Reading the interface of a minibinder, substitution by substitution

The target is a stress-induced transcription regulator from Nocardiopsaceae, or possibly one domain of it: MTTPTRHSAAAELIADFVSTGAGLADRADLARFLREHRLATEGAIPITLADLDEAIALRDGIRAVLERRAEPDHEAIARGQKVLDGLRVTVRLQASREAPVPLTPAVVDEVRRGLARIAGAWAVVLSTGEWRHMRL

The starting design is a 68-residue minibinder: SEEERSAAEERYMRRNFQELFELIRRRAADDPDAVIDPNDPDSVTISVSLLIRIILEFQRQYLALLAQ

The two are predicted to dock like this:
């Protein structure tokens, strides 16, 4: 069966995340994003201002990469990279060559697990090359 | 076309995941923060930052092979 021209689920999540613009203004916005994308369980999600800062830095770093400017915004990329340094995933070998790489969070904190899922989706998008076709 | 070439590159990368996984394991063995469970040889836990660096290294090697 021929795959449609639509992007993978990982690419769609990344596109939604970087398209938030000013939509991560406060902790409630981050909670809403995580719930809407099923990256967090139902109920109260304890989110700190530090969590919000990390989400914004990650979003801005990914956006800067996707913009592909002749002079990249290295500061934004570096801030996103710092967030990625602190997030861990478990990479598992799949039997099917056509299946995406399953990346799972390696943390128990619900907000950091949500951020790790976003970061894992970014790694998938990079590994498949789909980022070259993503438009802002 | 560039779009056809890019799509072909994407399919090639997906098919070569086993090679990428072995590269990940090799790099993780030298990283003190990585976790390799000897009872689960089909998994490895690393930072997303390390994973991305490994992916970019893998892609560079692939592109060099295409240029030959």
């Amino acid at each position: 069966m021929t795959t449609p021209t639509r992007h993978s689920a990982a690419a769609e999540l990344i596109a939604d995340f970087v398209s938030t613009g000013a939509g991560l203004a406060d902790r409630a916005d981050l909670a809403r994003f995580l719930r809407e994308h099923r990256l967090a369980t139902e109920g109260a999600i304890p989110i700190t201002l530090a969590d919000l800062d990390e989400a914004i830095a990650l979003r801005d770093g990914i956006r800067a990469v996707l913009e592909r400017r002749a002079e990249p915004d290295h500061e934004a990329i570096a801030r996103g990279q710092k967030v990625l340094d602190g997030l861990r995933v478990t990479v598992r070998l799949q039997a099917s060559r056509e299946a995406p790489v399953p990346l799972t969070p390696a943390v128990v904190d619900e907000v950091r697990r949500g951020l790790a899922r976003i970061a894992g989706a970014w790694a998938v998008v990079l590994s498949t090359g789909e980022w070259r076709h993503m438009r802002l | 076309s560039e779009e056809e070439r890019s799509a072909a590159e994407e399919r090639y990368m997906r098919r070569n995941f086993q090679e990428l996984f072995e590269l990940i394991r090799r790099r993780a063995a030298d990283d003190p923060d990585a976790v390799i469970d000897p009872n689960d040889p089909d998994s490895v836990t690393i930072s997303v930052s390390l994973l991305i660096r490994i992916i970019l290294e893998f892609q560079r090697q692939y592109l060099a092979l295409l240029a030959q």

The site combines a target strand, R88 to R92, with helices around L84 and A123. The binder pairs its own short strand with the target's, rests its first helix near target L93, and lays its second against the helical patch. All structures and outcomes here come from computation, with nothing measured in the lab. Each candidate is compared with the baseline, the best design so far.

Are S43Q, T45Y and S47R together positive, negative or neutral for affinity? On the binder's strand, S43 rests on target R92, T45 touches target R88 and hydrogen-bonds to T90, and S47 only grazes the site.

Prediction: Strongly negative, most likely. No reliable bound arrangement emerges, so contacts cannot explain the loss.

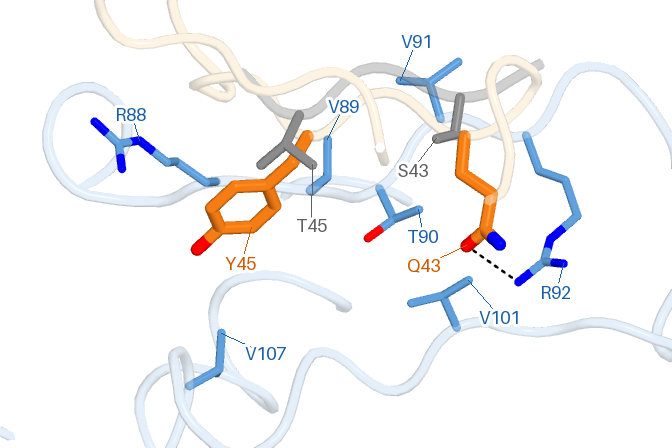
T45Y and S43Q near target R88, T90 and R92, with old side chains gray, new ones orange and target residues blue. Throughout, dashed lines are the polar contacts of just the one model drawn; the discussion ignores those that don't recur across predictions.

Would D40W with Q59F hurt binding? The binder's loop residue D40 forms a salt bridge with target R92, while Q59, on the second helix, hydrogen-bonds to the backbone of target L126.

Prediction: Yes, it should hurt. W40 finds no lasting contact, and F59 leans on target S127. Giving up the polar interactions plausibly costs more than the rings return.

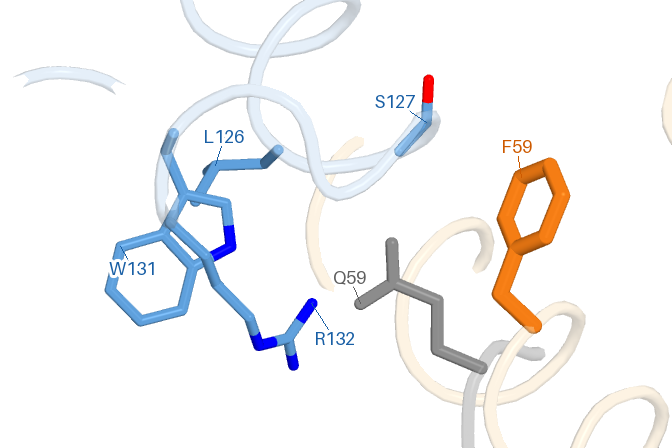
Q59F beside target L126 and S127.

Is the binder improved by I46V? Its strand residue I46 pairs with the backbone of target V89.

Prediction: It appears not; little changes. The pairing survives, probably because it does not need isoleucine's extra carbon.

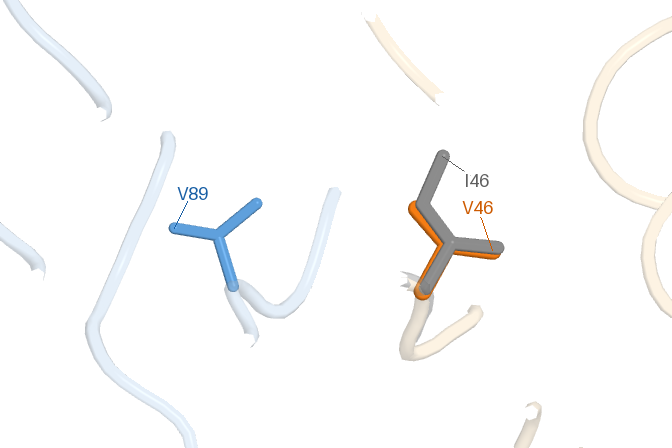
I46V beside target V89.

What does I55M do to binding? On the binder's second helix, I55 sits against target A123, L126 and S127.

Prediction: It improves it, making this the baseline. M55 keeps only S127, and binder Q59 loses its bond to target L126, so the contacts leave the gain unexplained.

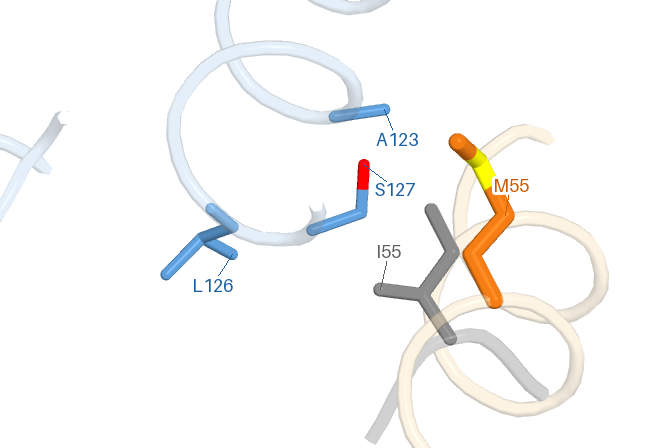
I55M with target A123, L126 and S127.

How do E9F and S49G rate for affinity? E9, on the binder's first helix, has no stable partner. S49, on the second, hydrogen-bonds to target Q81, L84 and D85.

Prediction: Strongly positive, most likely, and both carry forward. F9 settles on target T128, while G49 keeps just the backbone bond to L84. Binder E2 and S6 also gain contacts, suggesting a better-seated first helix, though neither substitution is tested alone.

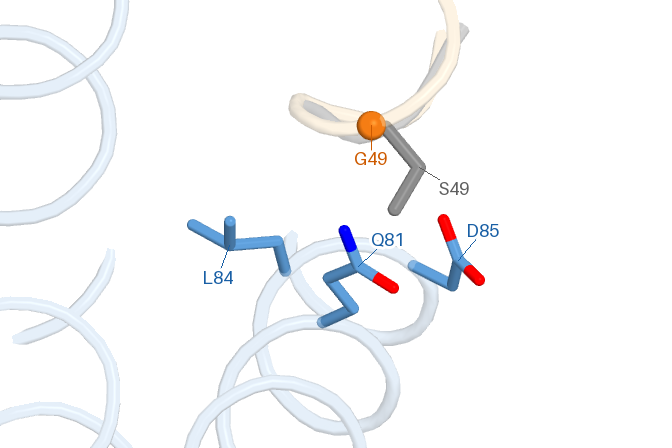
S49G near target Q81, L84 and D85.

Would I46V, G49S and Q59R weaken the binder's hold? The old residues bond to the target backbone at V89, L84 and, in this baseline, S127, respectively.

Prediction: No, they should help, and all three join the baseline. V46 keeps its pairing, S49 recovers target Q81 and D85, and R59 reaches the backbone of target S127 and T128. Since I46V alone is neutral, the added hydrogen bonds are the likelier cause.

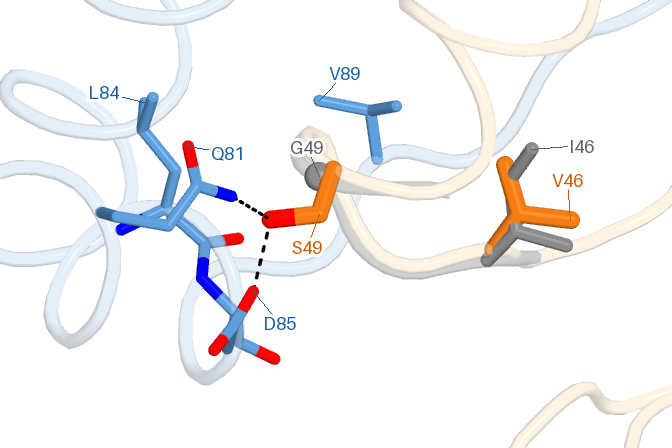
G49S and I46V with target Q81, L84, D85 and V89.

Do F17I and F21M improve the binder? Both first-helix rings lie on target V91 and L93, and F21 also meets R92.

Prediction: It appears not; binding worsens sharply. I17 hardly reaches target L93, and M21 loses R92. Thinner coverage of this hydrophobic patch may be responsible.

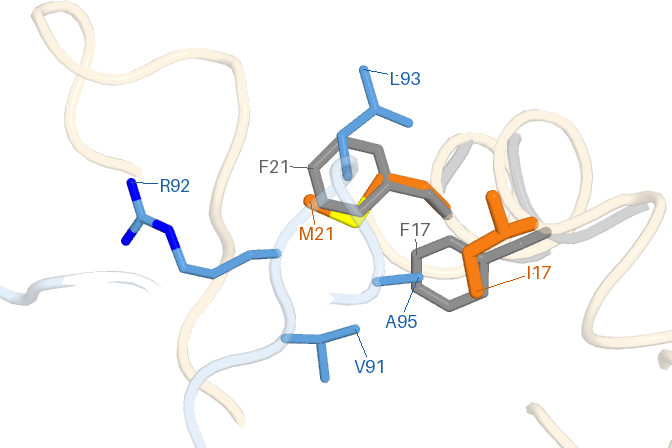
F21M and F17I over target V91, R92 and L93.

How do V44L and V48M affect binding? Binder V44 pairs with the backbone of target V91, and V48 nestles among target L84, L87 and A119.

Prediction: They impair it greatly. The backbone bonds persist and M48 adds target V89 and G120, but the larger side chains may crowd spaces suited to valine.

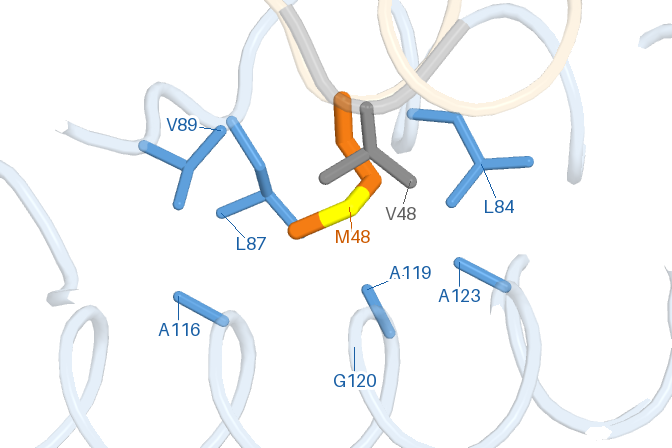
V48M among target L84, L87, V89, A119 and G120.

Are E3N, F21M and S47N good, bad or neutral for affinity? Binder E3 contacts target T5 and H133, F21 covers target V91 to L93, and S47 skims the surface.

Prediction: Very bad, most likely. N3 loses target T5, M21 keeps its partners, and N47 meets target D85. Binder S49 also loses its bonds to target L84, hinting at a disturbed start to the second helix.

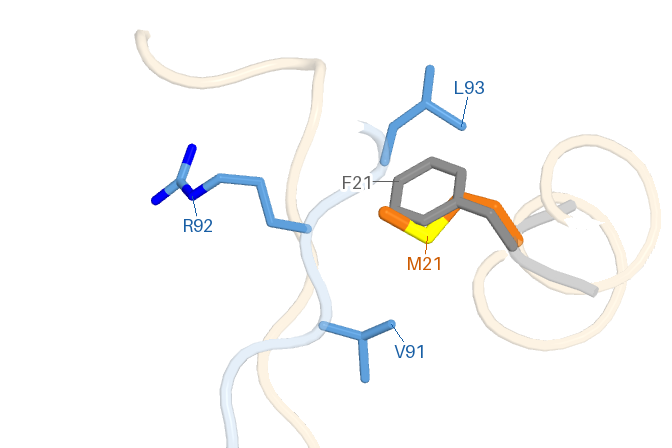
F21M against target V91, R92 and L93.

Would E3R, D33P and A34R hurt binding? Binder E3 hydrogen-bonds to target T5 and touches H133. In the loop, D33's backbone bonds to target R88, while A34 has no regular partner.

Prediction: Yes, they are expected to. P33 keeps its bond and R34 stays free, but R3 retains only target H133. Binder S6 and R59 lose bonds to target E130 and T128, respectively, which may contribute.

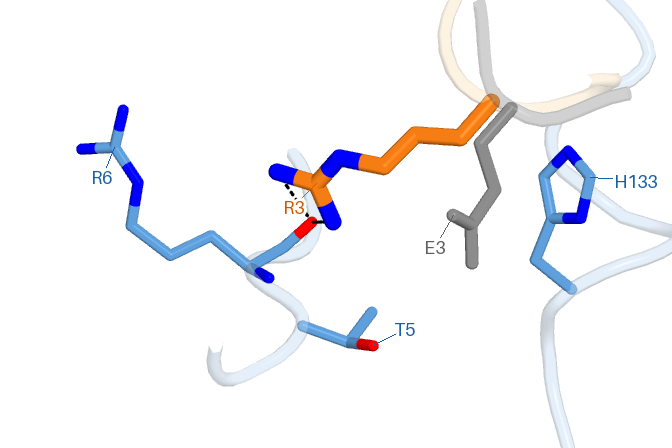
E3R near target T5, R6 and H133.

Is the binder better with V44E and L51F? Its V44 pairs with target V91, while L51, on the second helix, brushes target V89 and A123.

Prediction: Apparently not; binding is far worse. E44 keeps the pairing, and F51 reaches target V91, V101, L103 and A123. A charge beside hydrophobic residues, an oversized ring, or both could outweigh that packing.

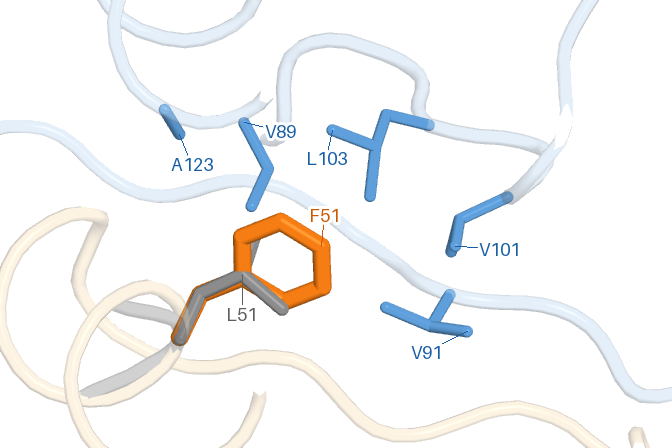
L51F among target V91, V101, L103 and A123.

What do S6K and T45Y mean for binding? Binder S6 bonds to the backbone of target T128 and E130, and T45 engages target R88 and T90.

Prediction: They impair it severely. K6 forms a salt bridge with target E130, and Y45 lies across target R88, V89 and L103. The original hydrogen bonds vanish, and the added bulk may fit poorly.

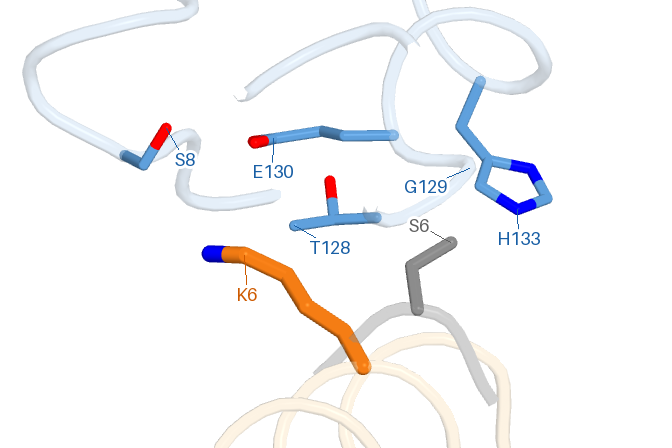
S6K near target T128 and E130.

Is I52M positive, negative or neutral for affinity? On the binder's second helix, I52 touches target A123 and L126.

Prediction: Neutral, most likely. M52 adds target L84 and W122, but binder S49 sheds some hydrogen bonds, perhaps cancelling the benefit.

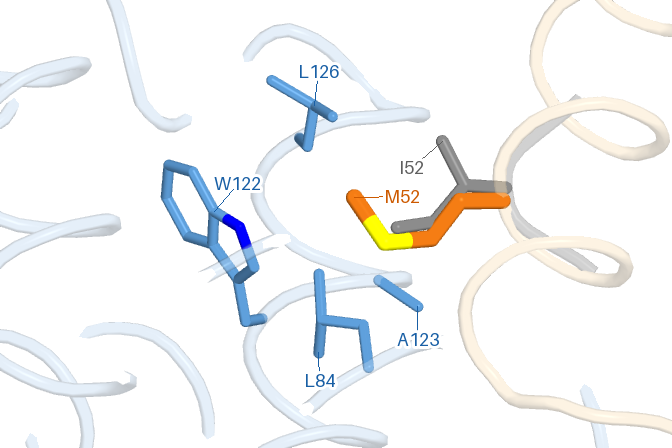
I52M with target L84, W122, A123 and L126.

Would E10K, T45S and S47Q loosen the binder? Its E10 has no steady partner, T45 engages target R88 and T90, and S47 makes only glancing contact.

Prediction: Yes, probably. K10 forms a salt bridge with target E130, S45 keeps threonine's contacts, and Q47 bonds to the backbone of target D85. Binder S49 loses that same bond and others, so glutamine may be competing with it.

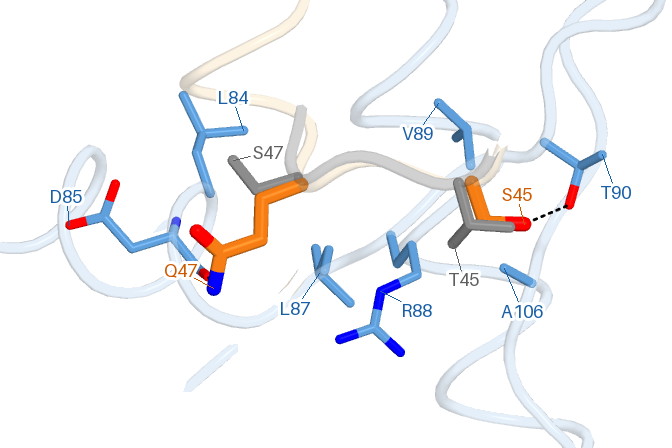
T45S and S47Q near target D85, R88 and T90.

Do E2D, S6A and D42E improve the binder? Its E2 grazes target R132 and H133, S6 bonds to target T128 and E130, and loop residue D42 pairs with target L93.

Prediction: It appears not; binding stays similar. D2 bonds to target H133 and E42 adds Q94, while A6 trades hydrogen bonds for packing. These peripheral changes may be minor or may balance out.

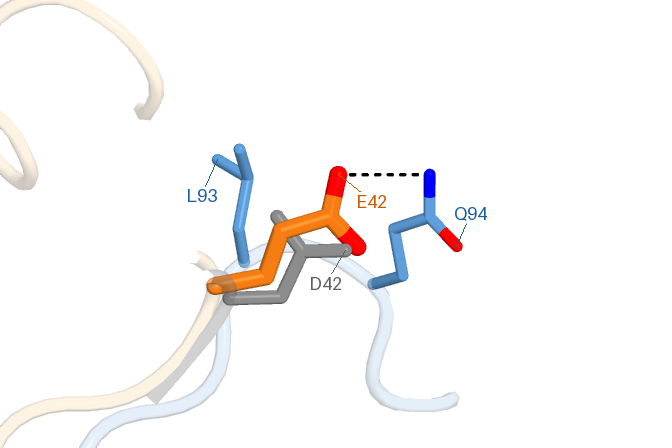
D42E beside target L93 and Q94.

What happens to binding with S6A and T45E? Binder S6 hydrogen-bonds to target T128 and E130, and T45 to target T90.

Prediction: No real effect. A6 stays against the same residues. E45 touches target A106 and forms a salt bridge with R88, plausibly compensating for the lost T90 bond.

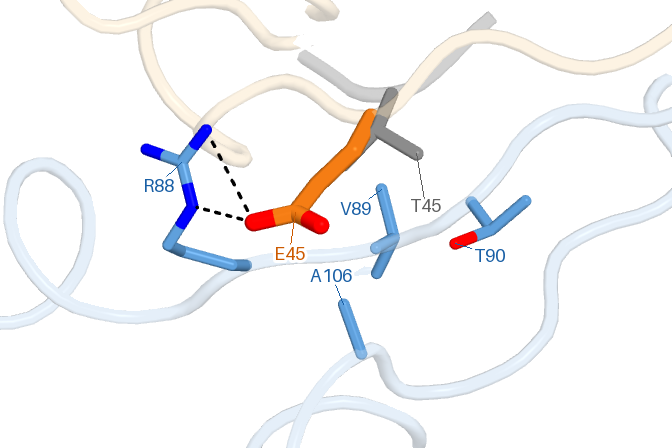
T45E with target R88, T90 and A106.

How do S6A, F21A and M55L rate for affinity? Binder S6 bonds to target T128 and E130, F21 covers target V91 to L93, and M55 touches target V124 and S127.

Prediction: Neutral, most likely. A6 rests on its old partners, A21 keeps only target L93, and L55 exchanges target V124 for V101. The contacts do not explain why losing the ring is tolerated.

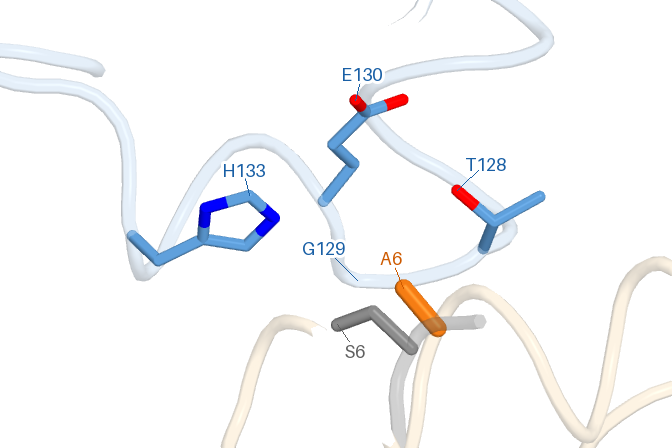
S6A near target T128 and E130.

The best design overall carries E9F, I46V, I55M and Q59R, and is predicted to bind far better than the start: SEEERSAAFERYMRRNFQELFELIRRRAADDPDAVIDPNDPDSVTVSVSLLIRIMLEFRRQYLALLAQ

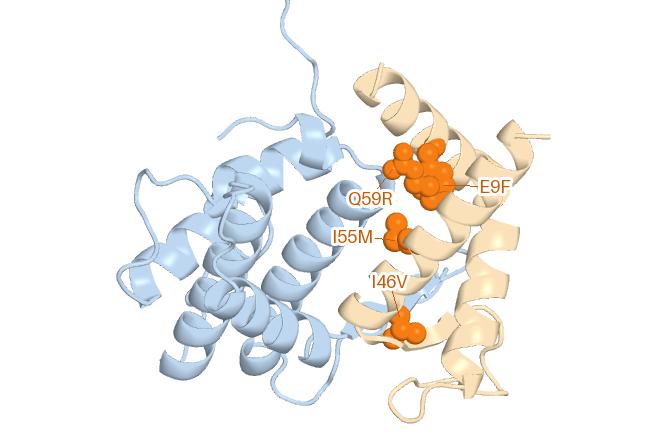
The final complex, with the target pale blue, the binder pale orange and side chains that differ from the start as orange spheres.

Against this target, the predictions favor backbone pairing from binder positions 42, 44 and 46 to target L93, V91 and V89, with compact side chains nearby: valine at 44 and 48, valine or isoleucine at 46, and serine at 47. Threonine or glutamate suits 45, and aspartate at 40 complements target R92.

On the binder's helices, they favor phenylalanine at 9 against target T128 and at 17 over V91 and L93, isoleucine or methionine at 52, and methionine over isoleucine at 55. Binder S49 and R59 supply hydrogen bonds, although glycine at 49 also appears in an improved candidate. Alanine at 6 and 21 and leucine at 55 are tolerated together.

The predictions discourage tyrosine at 45, methionine at 21, replacing binder E3, and larger residues at 44, 47, 48 or 51, though each warning comes from combined substitutions. Extra contacts alone are a poor guide, since several candidates gain them and still fare worse.